# Single-residue changes in a nanobody against holo-[acyl-carrier-protein] synthase

The target was holo-[acyl-carrier-protein] synthase from Metschnikowia.

Target sequence: MSMVKAIGVDMVKILRITRILQSTHRDRFLSKVLHKKELEVLARSNPERVLQFVAGSWAAKEAVFKTLDRKDQLRFQFRDWYRYNIEGKPNISRVDSFSSDQFLLSISHDGDHLITTVLRLE

Starting nanobody, numbered sequentially along the chain: QVQLVESGGGLVQAGDSLRLACAASGITGGILMMGWFRQAPGKEREYIARIYWDDGDTYYADSVKGRYTISRDNAKNTAYLQMNSLKPEDTANYYCAAKIAEIVGGLALDIVYWGQGTQVTVSS

In silico complex, binder last:
Amino acid sequence: MSMVKAIGVDMVKILRITRILQSTHRDRFLSKVLHKKELEVLARSNPERVLQFVAGSWAAKEAVFKTLDRKDQLRFQFRDWYRYNIEGKPNISRVDSFSSDQFLLSISHDGDHLITTVLRLE
Amino acid sequence: QVQLVESGGGLVQAGDSLRLACAASGITGGILMMGWFRQAPGKEREYIARIYWDDGDTYYADSVKGRYTISRDNAKNTAYLQMNSLKPEDTANYYCAAKIAEIVGGLALDIVYWGQGTQVTVSS
């Protein structure tokens, strides 16, 4: 029986991400925030999808952070997590972990804002 | 239903090699990664190696780095652990784990499965 252990929500202003991606900090930001598998997705994406993907990934990982216990928060690194889709549905995973915890992800955006919700299940 | 079956354990002498295999069956989604853990008597379970299924990228714990090699056969849904230069302290029950991406009830999940374990005993 799965139980909800935590919920995390994050909202990001997409223009903030646009500014970073247009700056000299782009590559450093991407390498710190994205897992290598996400960087591979980015390499195959058009510019419009790049922005949505990066904003969504960052917001999703912020939402994940909010679901973690204190000790895991102290060790948190964005690039240890990666977003992927299976049959068109978004998911997020800590790829170097064989934990049984599940992280359900929902992403919505409208205008210049993007919101993510993460439910952590046991 | 997904099942992981380990094989290749046994009793060997220090300095010997063993090759463990972990075969996954009943997979309906996609394997994200497979890995190996071990647990010696009276100790906590130790994460020792893993391999990503898509690109073959590997991780090794310091305790086994240079002596163990993890590999995969995508066609057989099987991961292997080649253990060389075995020491008595490598004596443990070795467990395989797989993280598998699945759709369950319309939800995208990454589910972890475990094998039953295979005993490796290294005598001096």

All structures and effects on binding described here were predicted by computation, and none was observed experimentally.

## Step 1. A97→Y

The first change put tyrosine in place of A97 in the binder's CDR3, whose methyl group lay against target F98. The predicted effect was strongly negative relative to the starting design, which remained the reference, the best design so far. The variant could not be placed on the target with confidence. A phenol ring probably needed space already occupied by the target's phenylalanine.

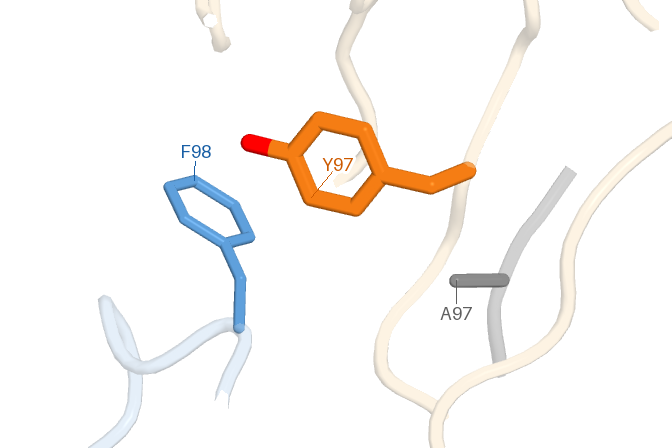
Binder A97→Y beside target F98, with the old side chain in gray, the new one in orange and the target in blue. Throughout, dashed lines are the polar contacts of just the one model drawn; some don't hold up in repeat predictions, and the text doesn't count them.

## Step 2. D110→A

Binder D110, in CDR3, hydrogen-bonded to target S93 through its side chain and to target Q102 through its backbone. Trimming it to alanine was expected to reduce affinity greatly, and the aspartate was kept. No reliable pose emerged. Because alanine can still make backbone hydrogen bonds, the missing carboxylate was the likely cause.

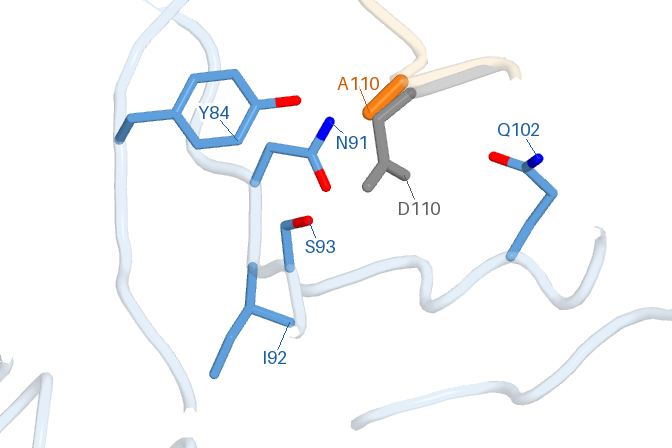
Binder D110→A, laid onto the earlier design's pose, with target Y84, N91, S93 and Q102.

## Step 3. A108→P

Proline replaced CDR3 residue A108, which rested against target N91. The change was predicted to be neutral and was not adopted. The proline touched target I86, K89 and N91 and made a backbone hydrogen bond to the last of these. The site apparently had room for a ring, although the wider contact brought no evident advantage.

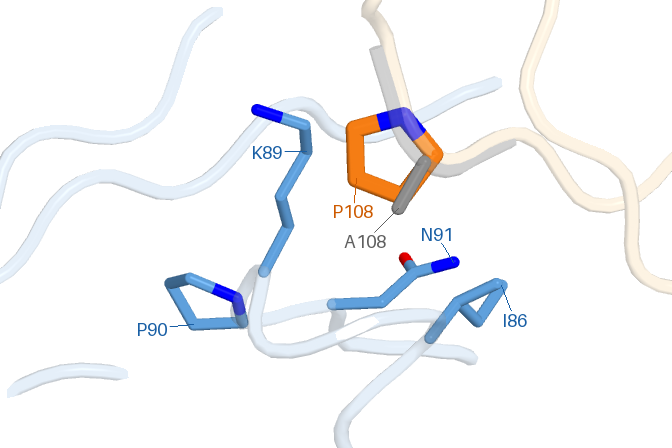
Binder A108→P among target I86, K89, P90 and N91.

## Step 4. K99→I

K99 of CDR3 hydrogen-bonded to target S93 and to the backbone of target R94 and S97, while lying against target F98. With isoleucine there, the design ranked far worse, so the reference stood. The variant's binding mode was uncertain. A short, branched hydrocarbon has neither lysine's reach nor its hydrogen-bond donor, which plausibly accounted for the loss.

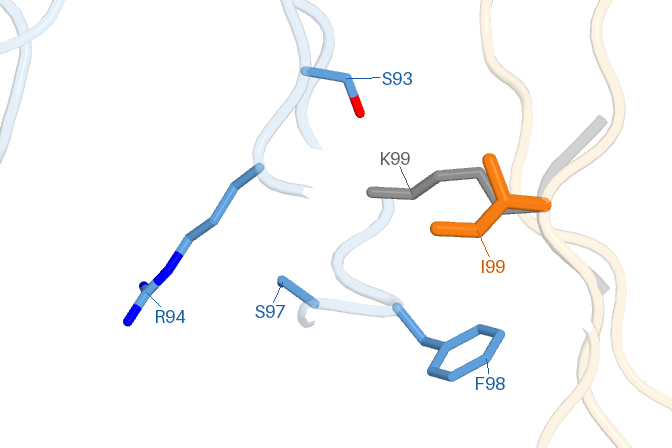
Binder K99→I, superimposed on the earlier design's pose, with target S93, R94, S97 and F98.

## Step 5. I103→H

Histidine was introduced at CDR3 position 103, where isoleucine had contacted target I86 and E87. This was predicted to be deleterious and was discarded. The modelled complex was too uncertain to assign new contacts, but a flat, polar imidazole may have matched the target's aliphatic I86 less well.

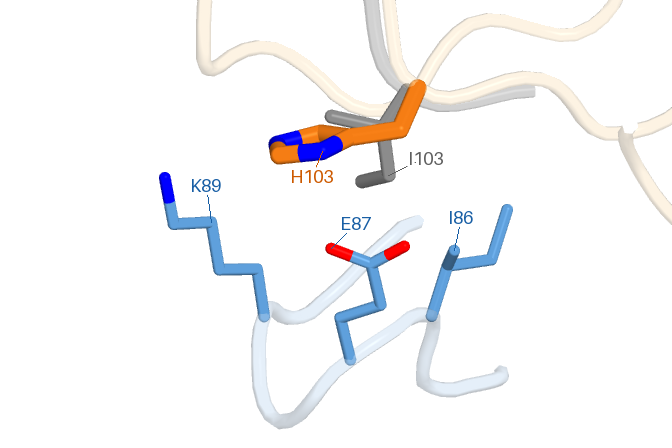
Binder I103→H near target I86, E87 and K89.

## Step 6. E102→D

E102 in CDR3, which only grazed target I86, was shortened to aspartate. The variant ranked about level with the reference and did not replace it. Aspartate made the same marginal contact. With the charge preserved at a peripheral position, one methylene group probably mattered little.

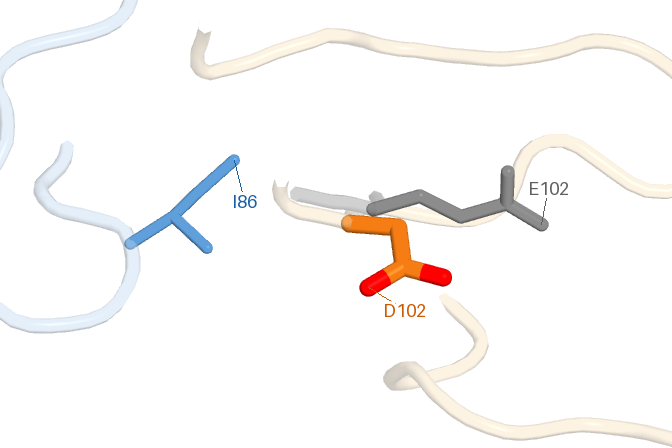
Binder E102→D next to target I86.

## Step 7. M33→K

In CDR1, M33 lay along target D96, S97 and F98. Exchanging it for lysine was predicted to diminish binding sharply, and methionine stayed. No dependable complex was obtained. A positive charge near the target's aspartate was evidently insufficient, perhaps because the compact ammonium group was partly buried without enough partners to replace its water.

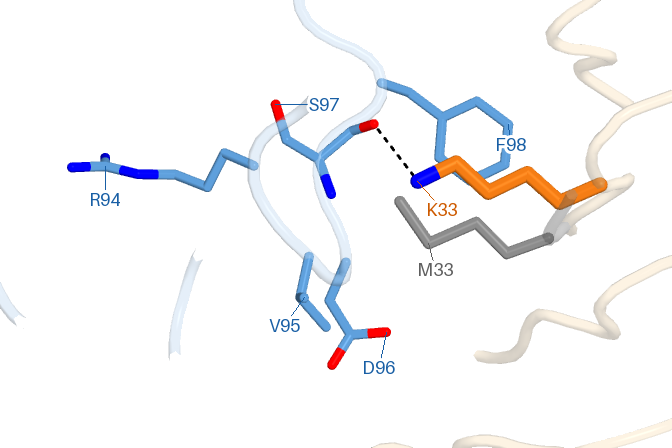
Binder M33→K along the target segment from R94 to F98.

## Step 8. Y52→L

Leucine took the place of Y52, a CDR2 residue that leaned on target K37. Expected affinity was essentially unchanged, and the reference kept its tyrosine. Leucine met both K37 and V95 of the target, while binder K99 lost contact with target F98. Nonpolar bulk seemed adequate here, with or without an aromatic ring.

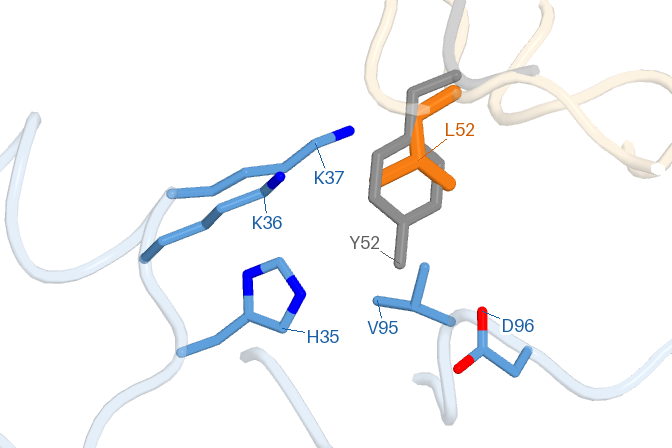
Binder Y52→L with target H35, K36, K37, V95 and D96.

## Step 9. I111→P

CDR3 residue I111, in only glancing contact with target Q102, became proline. The change was predicted to boost binding substantially, and this variant became the reference. Proline itself was no more engaged with the target, but neighbouring binder D110 gained a hydrogen bond to target Q102, and binder K99 ceased to touch target F98. Proline restricts backbone rotation, so it may have held CDR3 in a shape suited to the target.

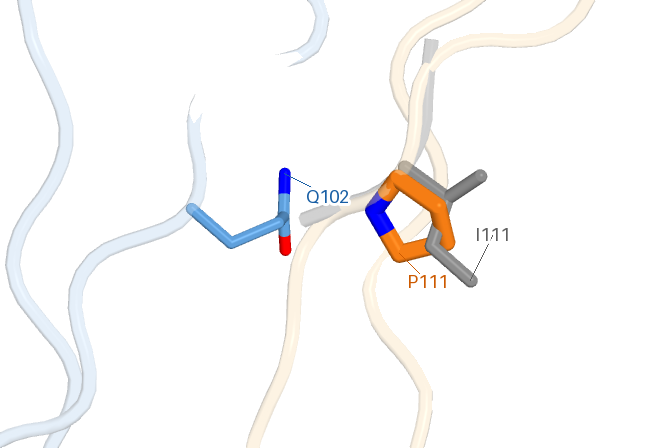
Binder I111→P beside target Q102.

## Step 10. M33→R

On the new reference, arginine replaced binder M33 and its packing against target D96, S97 and F98. The predicted effect was positive, and R33 was carried forward with P111.

Arginine kept the contact with target F98 and hydrogen-bonded to target S93 and the backbone of target R94, V95 and S97. Binder Y47 gained packing and a hydrogen bond with target D96, and binder Y52 reached target Y82. Meanwhile, binder K99 gave up its bonds to target S93 and S97, and binder D110 lost its recently gained bond to target Q102. Given the result with lysine, the benefit probably came from the reach and spread of the guanidinium group's donors, more than from charge.

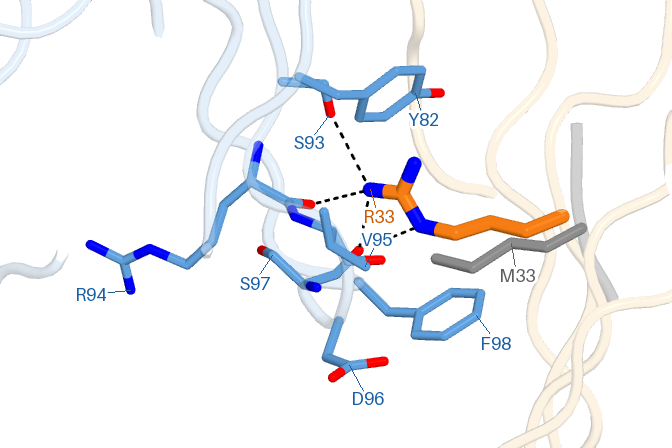
Binder M33→R with target Y82 and the stretch from S93 to F98.

## Step 11. P111→I

Binder P111, still at the fringe of target Q102, was returned to isoleucine with R33 present. This design ranked far worse, and proline was retained. Isoleucine hardly touched the target either, yet binder R33 lost its bonds to the backbone of target R94 and V95, as did binder K99 to that of target D101. These indirect losses supported the idea that proline organised the loop and its neighbours.

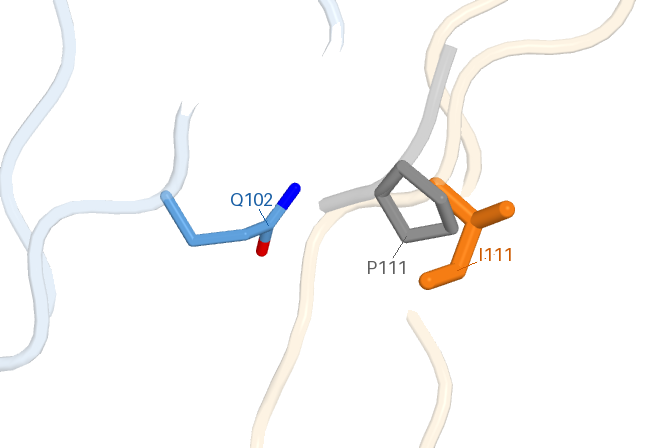
Binder P111→I near target Q102.

## Step 12. A97→V

Binder A97, seated against target F98, was enlarged to valine. The change was expected to reduce affinity and was dropped. Valine still touched the ring, but hydrogen bonds disappeared between binder Y47 and target D96, and from binder R33 and K99 to the backbone of target V95 and S99, respectively. Even modest extra bulk may have nudged the target loop away from its partners.

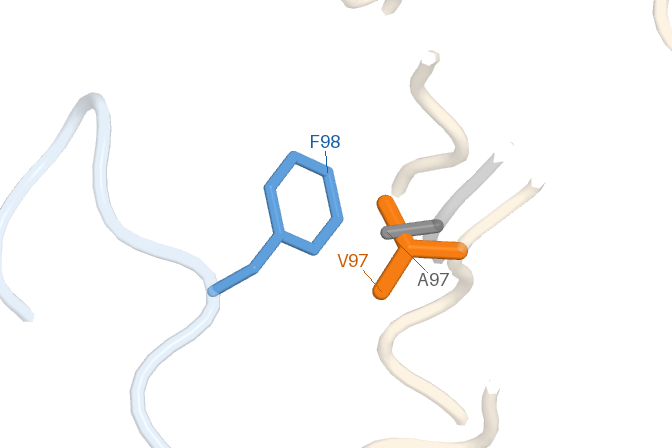
Binder A97→V facing target F98.

## Step 13. R33→L

Leucine was substituted for binder R33, which contacted target F98 and hydrogen-bonded to target S93 and the adjacent backbone. The substitution was predicted to be deleterious, leaving the reference as it was. Leucine preserved only the contact with the ring. Binder K99 recovered its bonds to target S93 and S97, and binder I103 met target K89, but binder Y52 lost its contact with target Y82 and its bond to the V95 backbone. The rearrangement apparently could not make up for arginine's polar network.

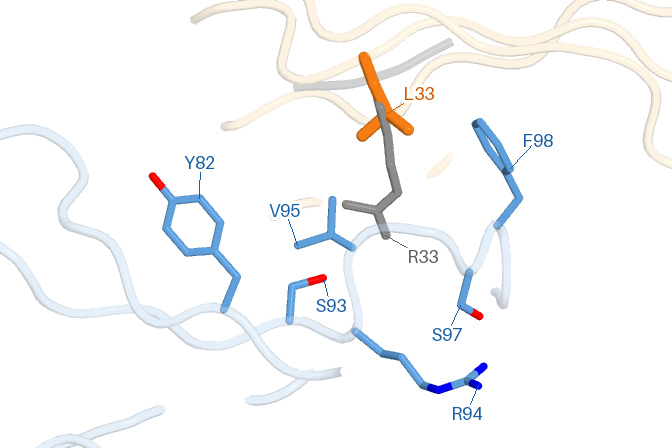
Binder R33→L with target Y82, S93, R94, V95, S97 and F98.

## Step 14. A98→L

A98 of the binder's CDR3 only brushed target F98. With leucine in its place the design ranked worse and was set aside. The larger side chain added no real contact. Binder Y47 switched its hydrogen bond to the backbone of target D96, binder K99 lost its bond to the backbone of target D101, and binder V112 left target S99. The added volume probably disturbed the base of CDR3.

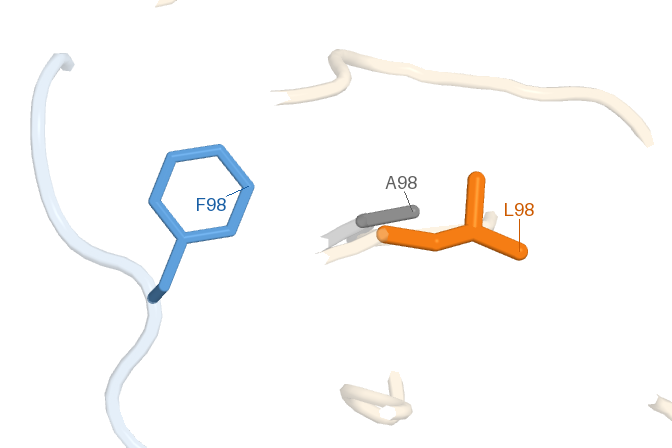
Binder A98→L near target F98.

## Step 15. A97→L

Leucine was next tried in place of binder A97, the small residue against target F98. It was predicted to diminish binding markedly, so alanine remained. Although leucine touched the ring, binder K99 no longer did, and the hydrogen bonds from binder R33 to the target V95 backbone and from binder Y47 to target D96 were lost. The heavier penalty than with valine was consistent with crowding.

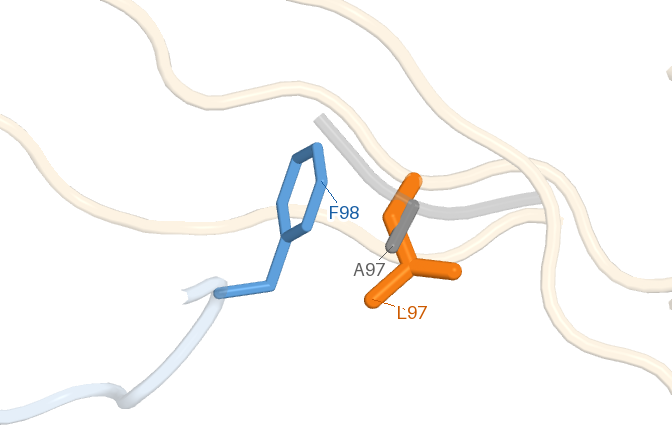
Binder A97→L beside target F98.

## Step 16. G106→K

Lysine replaced G106, a CDR3 residue that scarcely reached target K89. The change was expected to enhance affinity, and it joined R33 and P111 in the reference. The lysine remained just as peripheral, and binder R33 lost its bond to the backbone of target V95. The contacts did not explain the gain.

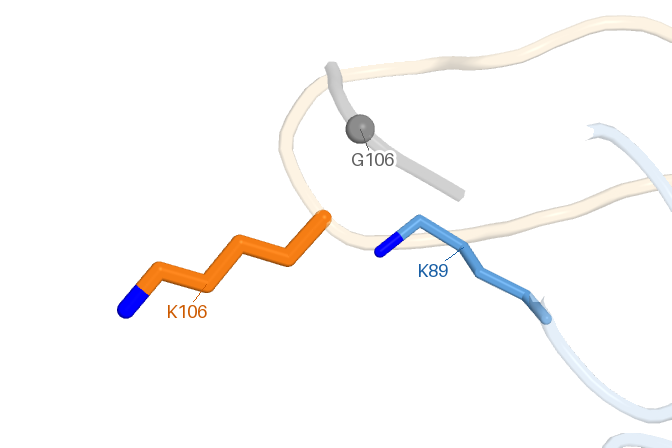
Binder G106→K next to target K89.

## Step 17. L32→M

L32 in CDR1, which sat against target Y84, was changed to methionine. The predicted effect was negative, and leucine was kept. Methionine touched the same tyrosine, so the contacts offered no explanation. Its more flexible chain may have been costlier to hold in place.

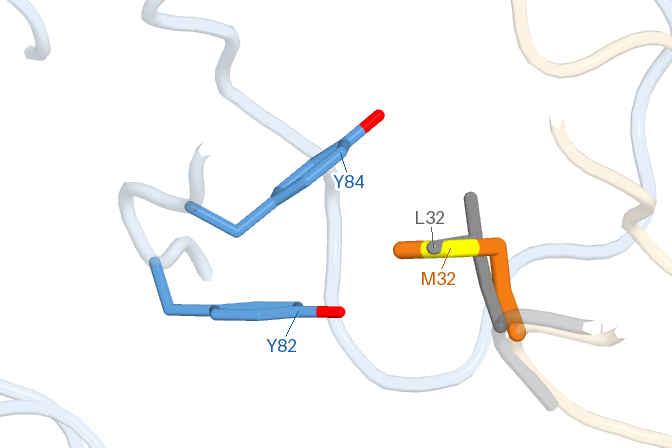
Binder L32→M with target Y82 and Y84.

## Step 18. A97→M

Unbranched methionine replaced binder A97 at its contact with target F98. This was predicted to be strongly deleterious, and the reference was unchanged. Contact with the ring persisted, while the hydrogen bond of binder Y47 moved from the side chain of target D96 to its backbone. Flexibility apparently did not compensate for excess volume.

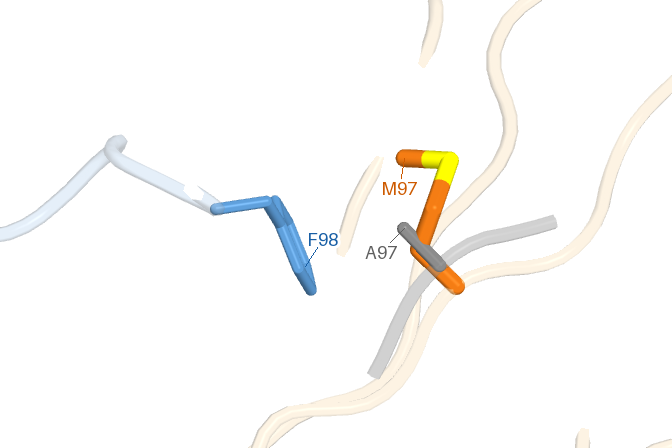
Binder A97→M facing target F98.

## The resulting design and the target's preferences

The best design overall carried M33→R + G106→K + I111→P. It ranked far better than the starting nanobody, and its interface was predicted with confidence.

Final sequence: QVQLVESGGGLVQAGDSLRLACAASGITGGILRMGWFRQAPGKEREYIARIYWDDGDTYYADSVKGRYTISRDNAKNTAYLQMNSLKPEDTANYYCAAKIAEIVGKLALDPVYWGQGTQVTVSS

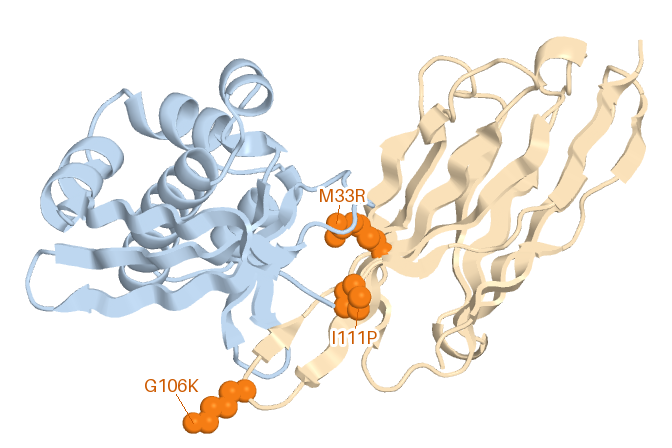
The whole final complex, with the target in pale blue, the binder in pale orange and the side chains of M33→R + G106→K + I111→P as orange spheres.

The predictions favored a binder that enclosed target F98 and offered hydrogen bonds to the loop around it. In the final model, binder R33, F37, Y47, R50, A97, K99 and V112 surrounded that ring. Long hydrogen-bond donors suited two of these positions: arginine at 33, bonded to target S93 and the S97 backbone, and lysine at 99, bonded to the backbone of target S99 and D101. Aspartate was preferred over alanine at binder position 110, where it ultimately engaged target Y84 and, through its backbone, target Q102.

Around this centre, branched hydrophobic residues were favored at binder positions 32 and 103. Salt bridges joined binder R50 to target D96 and binder D54 and D55 to target K37, although no step tested them. Proline at binder position 111 and lysine at 106 were predicted to be beneficial despite minimal contact, the proline probably by shaping CDR3.

The predictions argued against lysine or leucine at binder position 33, against stripping the polar groups from 99 or 110, and against leucine at 98. Most consistently, they favored keeping alanine at binder position 97, where every larger side chain tried ranked worse, most likely because target F98 needed the room.